Engineer: The target is a cupin domain-containing protein from Halobacteria.

Target sequence: MGTNTSSLGNFSRRTVLKAGAAASGAIALSASATADDEDETDVDEPDGFEVTVVAEHAPFPDEVAATFDVTYDDAEDPITVNLEDASTVVLAEAVWEEGARSGWHRHPGMSIVRMLEGEIDHTMEDDCVSRTYEAGDAWIDPGHIHKADSEDGAVASVTFLGIPDGEPATEWVEPVDC

Starting binder: MSKHFKLKFKFFKASNSKDEDLIAFAKAFKELIERSFKEAGGDVEVSIEEDDDKDDDGKFEVTLDFDISNDKKK

All structures and binding effects here come from computer predictions rather than measurements.

What does Lys8Pro/Leu22Ile do to the binder in the first round?

Analyst: It brings a large predicted loss. Lys8, in the binder's first strand, pairs its backbone with target Asp69, while Leu22 in the binder's helix rests on target Val64. The variant has no reliable placement. Proline lacks a backbone NH and probably disrupts strand pairing, though Leu22Ile may contribute.

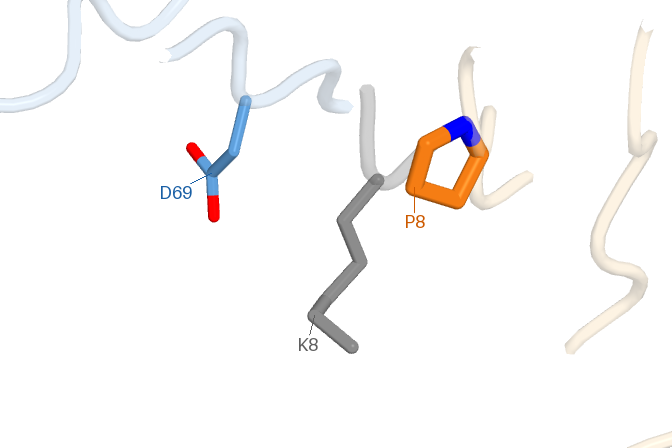
Lys8Pro beside target Asp69, with the old side chain gray, the new one orange and target residues blue. Here and below, any dashes link polar atoms that lie close in one sampled model; the text goes by what most predictions agree on, which may be fewer bonds.

Engineer: What about Phe5Tyr/Phe12Tyr, both in that strand?

Analyst: The calculation disfavors it. Binder position 5 keeps target Tyr72 but loses Tyr133 and Trp139. Position 12 retains its backbone bond and packing with target Ala65. The added hydroxyls may be awkward to accommodate, but the contacts don't establish a cause.

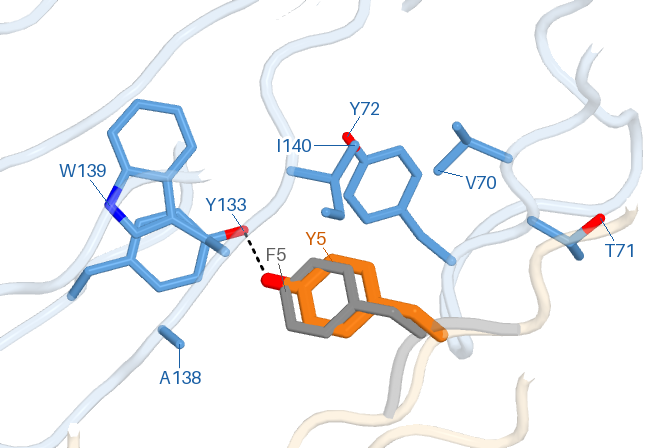
Phe5Tyr among target Tyr72, Tyr133, Trp139 and Ile140.

Engineer: And Leu7Tyr/Phe37Trp, in the strand and helix respectively?

Analyst: Strongly disfavored, with no dependable complex predicted. Originally, binder Leu7 lies against target Val70 and Ile140, and binder Phe37 against target Ile112 and Ala138. Enlarging both may overcrowd this nonpolar patch.

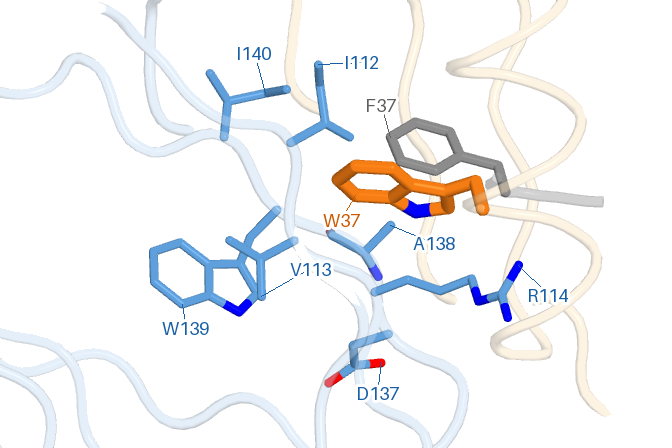
Phe37Trp overlaid on the earlier pose, near target Ile112, Ala138 and Ile140.

Engineer: How does Ser2His/Lys8Tyr fare?

Analyst: The prediction is essentially unchanged, so neither mutation is kept. In the binder's opening loop, Ser2 only grazes target Asp73, whereas histidine hydrogen-bonds to it and meets target Arg131. Binder Tyr8 preserves the backbone bond to target Asp69, which suggests that pairing matters more there than the lysine side chain.

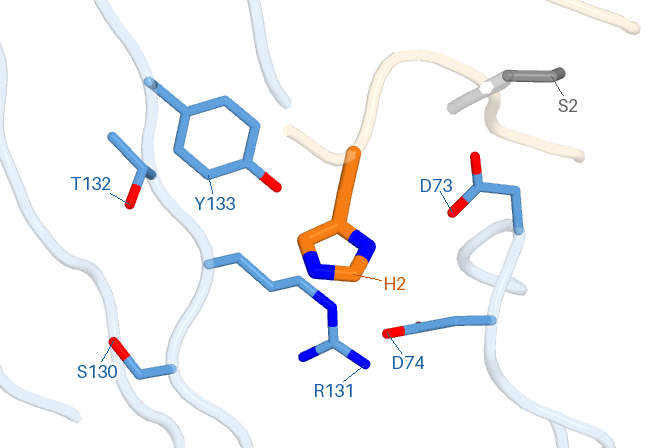
Ser2His near target Asp73 and Arg131, with the old binder overlaid on the new pose.

Engineer: What happens with Phe25Ile/Phe37Trp, both in the helix?

Analyst: A predicted loss. Binder position 25 keeps target Phe60 and Val64 but no longer reaches Ala86. Tryptophan at 37 adds target Ile140 to its neighbors, and binder Phe9 and Phe12 pick up target Leu161 and Ala66, respectively. Isoleucine may underfill its site, or tryptophan may fit poorly despite touching more.

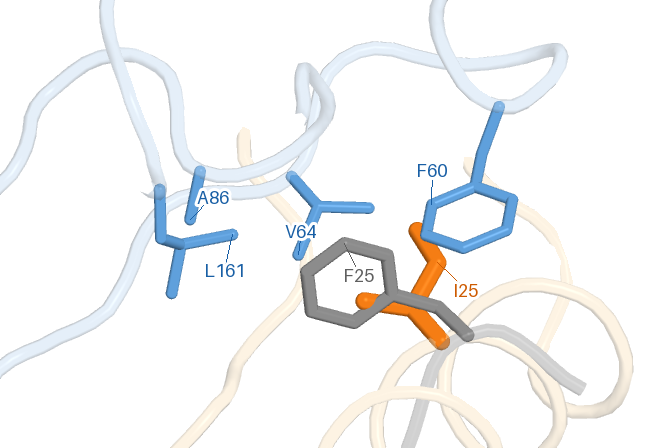
Phe25Ile with target Phe60, Val64, Ala86 and Leu161.

Engineer: What comes of Phe11Glu/Glu39Arg?

Analyst: The predicted loss is large, and the binder's placement becomes uncertain. Its strand residue Phe11 had covered target Val64 and Ala66, and its helix residue Glu39 had formed a salt bridge with target Arg114. Burying a charge and bringing two positive charges together could each be costly.

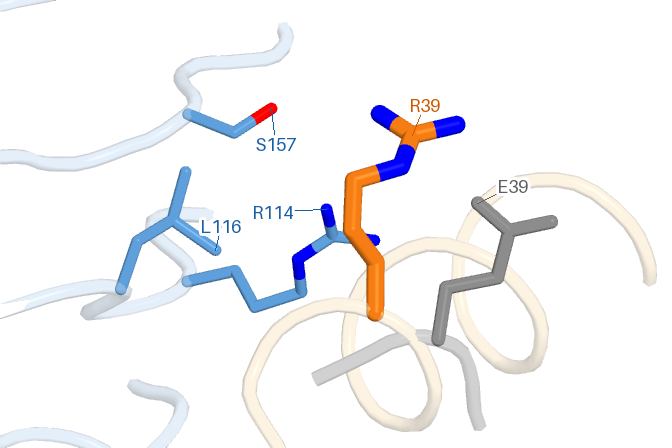
Glu39Arg overlaid on the earlier pose, near target Arg114, Leu116 and Ser157.

Engineer: And Lys8Val/Phe11Glu?

Analyst: The calculation strongly disfavors this too, yielding no convincing arrangement. Valine generally suits strands and should still be able to pair with target Asp69. Suspicion therefore falls on the shared Phe11Glu, which puts a carboxylate against the target's nonpolar Val64 and Ala66.

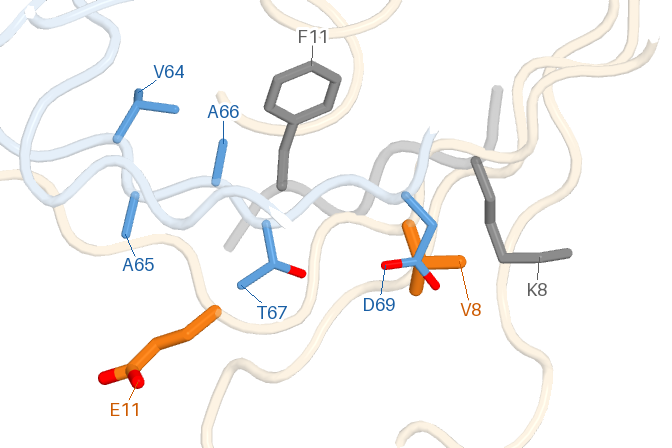
Lys8Val/Phe11Glu overlaid on the earlier pose, along target Val64, Ala66 and Asp69.

Engineer: What does Phe9Asp/Lys10Leu do, in the middle of the strand?

Analyst: It gives a large predicted loss, with no trustworthy pose. Binder Phe9 had rested on target Phe68 and Met110, where aspartate would probably shed water without finding a compensating partner. Binder Lys10 pairs with target Thr67 through its backbone, which leucine could in principle also do.

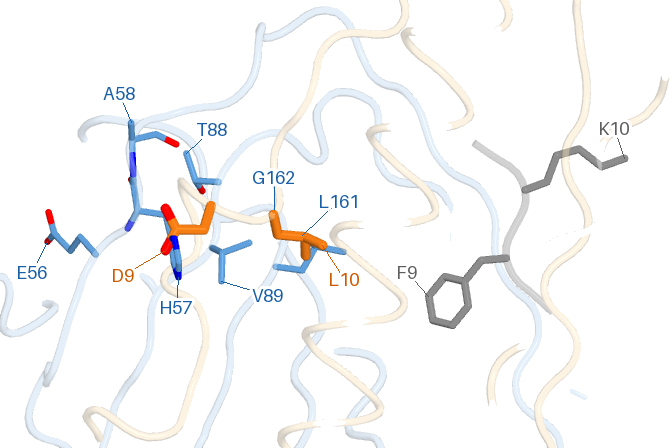
Phe9Asp/Lys10Leu overlaid on the earlier pose, with target His57, Val89 and Leu161 among the residues drawn.

Engineer: How about Phe37Ile/Asn70Lys, in the helix and third strand?

Analyst: It is disfavored, leaving the starting binder as the best design so far. Binder Ile37 loses target Ile112 and only brushes Ala138. Binder Asn70 had touched target Asp137 and Ala138, hydrogen-bonding to the latter's backbone; lysine keeps just Asp137, adding a salt bridge. Binder Phe5 also loses target Trp139. Reduced packing plausibly outweighs the new charge pair.

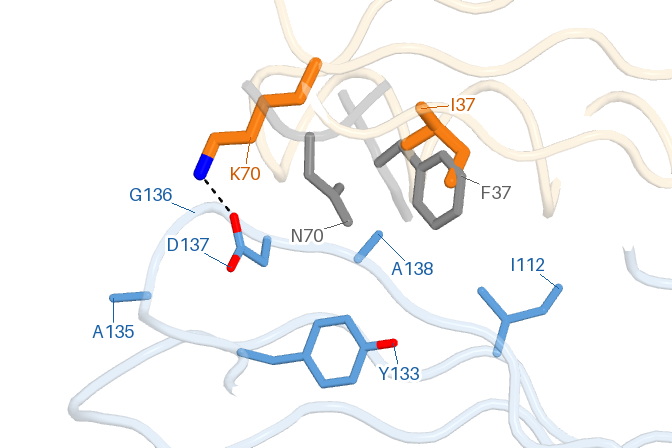
Phe37Ile/Asn70Lys near target Ile112, Asp137 and Ala138.

Engineer: What does the round with Phe5Leu/Asn70Phe show?

Analyst: A large predicted gain, making this the best design so far. Binder Leu5 keeps target Tyr72 while giving up Tyr133 and Trp139. Binder Phe70 loses the asparagine's hydrogen bond and scarcely reaches target Ala138. Meanwhile, binder Leu7 gains target Phe68.

The strand may settle better, but these contacts don't readily explain so large a gain, and neither mutation can be credited alone. Since Phe5Tyr lost the same aromatic partners, their absence is a poor explanation for that earlier result.

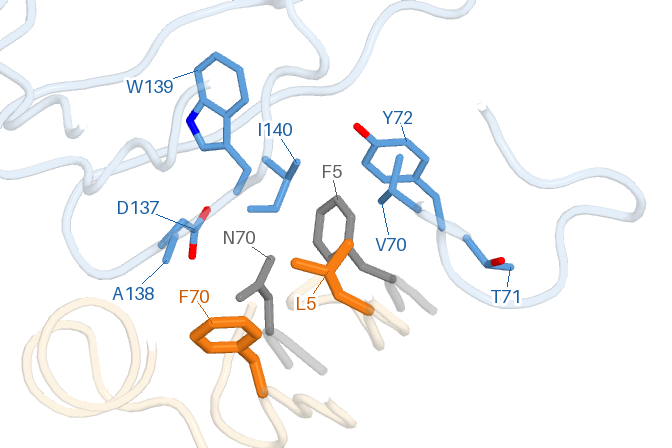
Phe5Leu/Asn70Phe with target Tyr72, Ala138, Trp139 and Ile140.

Engineer: With those carried forward, what does Leu7Phe/Lys10Thr do?

Analyst: It is heavily disfavored, and no reliable complex emerges. Binder Leu7 had nestled among target Phe68, Val70 and Ile140, where a ring may be too bulky. Threonine should permit backbone pairing with target Thr67, so position 7 is the likelier cause.

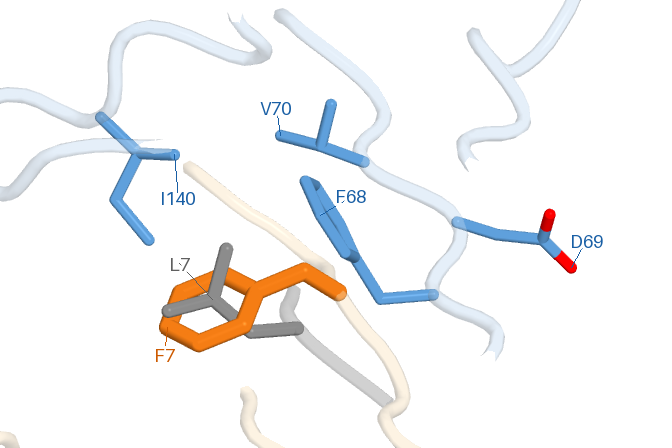
Leu7Phe beside target Phe68, Val70 and Ile140.

Engineer: And Leu7Tyr/Asp21Asn, the latter in the helix?

Analyst: Another large predicted loss. Binder Tyr7 keeps target Val70 and Ile140 and hydrogen-bonds to the Ile140 backbone, but loses Phe68. Position 21 trades packing against target Phe60 for a hydrogen bond to Asp62. Binder Phe9, Phe12 and Lys13 gain target Ile140, Ala66 and Asp62, respectively. Every variant with a ring at position 7 fares badly, suggesting a shape mismatch, although each carries a second mutation.

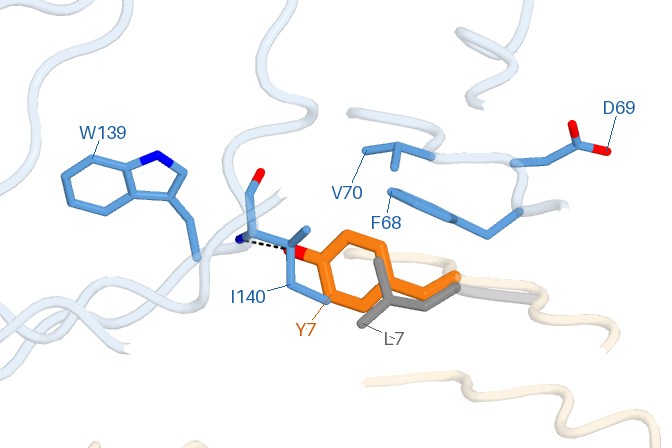
Leu7Tyr among target Phe68, Val70, Trp139 and Ile140.

Engineer: What about Phe9Ala/Ala14Arg, in the strand and the loop after it?

Analyst: The calculation favors it, and it becomes the best design so far. Binder Ala9 keeps target Phe68 but loses Met110. At position 14, backbone pairing with target Glu63 gives way to arginine lying against target Glu63 and Ala65 and hydrogen-bonding to the Glu84 backbone. Binder Phe11 and Phe29 now reach target Phe68, binder Leu5 gains target Ile140, and binder Leu7 loses target Val70.

Alanine may let its neighbors close in without introducing aspartate's charge, and arginine may suit the acidic loops. Their contributions can't be separated.

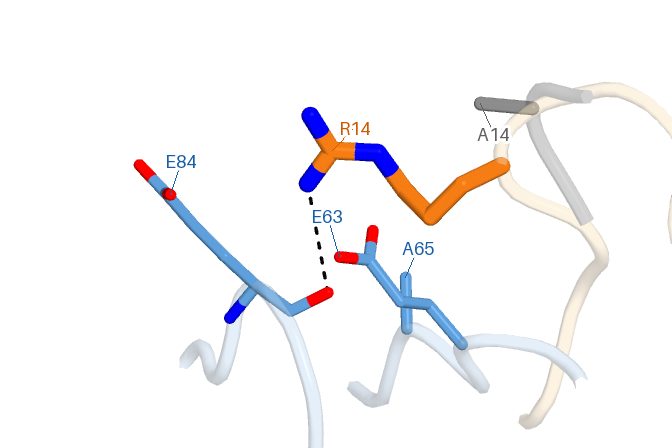
Ala14Arg with target Glu63, Ala65 and Glu84.

Engineer: Building on that, how does Leu5Ser/Leu32Arg fare?

Analyst: The result is a large predicted loss, without a credible pose. Binder Leu5 had contacted target Tyr72 and Ile140, and Leu32 in the binder's helix had covered target Ile112. A small polar residue and a charged one probably both make poor substitutes on these hydrophobic surfaces.

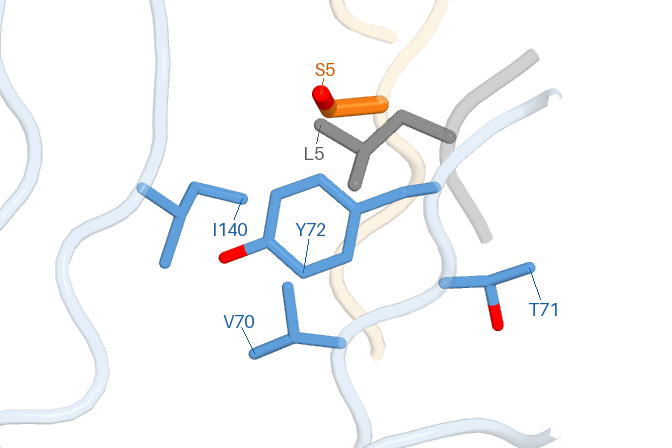
Leu5Ser near target Val70, Tyr72 and Ile140.

Engineer: And Lys6Met/Lys74Asn?

Analyst: There is no appreciable predicted change, so the pair isn't carried forward. Binder position 6 keeps its backbone bond to target Thr71, and position 74, at the binder's tail, has no lasting target contact with either side chain. Neither lysine appears essential.

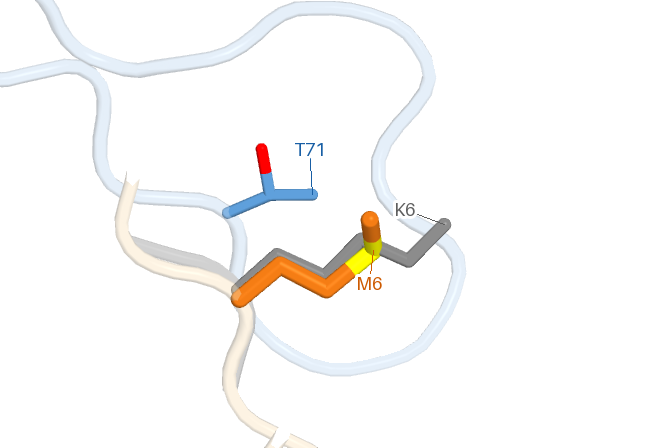
Lys6Met beside target Thr71.

Engineer: Which design is best overall?

Analyst: The one carrying Phe5Leu/Phe9Ala/Ala14Arg/Asn70Phe, which shows a large predicted gain over the start and a confidently modelled interface.

Final binder: MSKHLKLKAKFFKRSNSKDEDLIAFAKAFKELIERSFKEAGGDVEVSIEEDDDKDDDGKFEVTLDFDISFDKKK

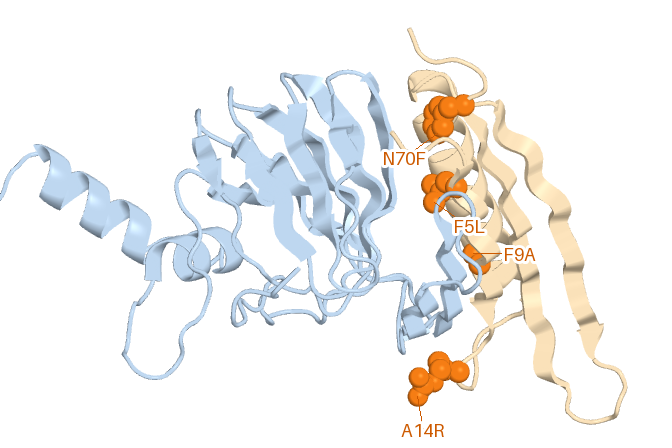
The whole final complex, with the target pale blue, the binder pale orange and side chains that differ from the start as orange spheres.

Engineer: What does this target want from a binder?

Analyst: The predictions favor a strand whose positions 4, 6, 8, 10 and 12 pair by backbone with target Asp73, Thr71, Asp69, Thr67 and Ala65. Side chains at 6 and 8 have some latitude. The intervening positions favor nonpolar residues of fitting size: leucines at 5 and 7, alanine at 9 and phenylalanine at 11, together covering target Tyr72, Ile140, Phe68, Ala66 and Val64.

In the binder's helix, the favored design keeps Phe25 against target Phe60 and Val64, and Phe29 against target Phe68, Met110 and Leu161. Its Leu32 and Ile33 cover target Ile112, and its Phe37 spans target Ala138 to Ile140. At the edges, binder Glu39 pairs with target Arg114, and binder Arg14 reaches the acidic loops. Binder Phe70 has no clear interface role.

The predictions argue against proline in the paired strand, rings at 7, resizing Phe25 or Phe37, and polar or charged replacements at 5, 9, 11 or 32, though all of this is inferred from paired mutations. They appear to reward a close nonpolar fit more than extra hydrogen bonds or bulk.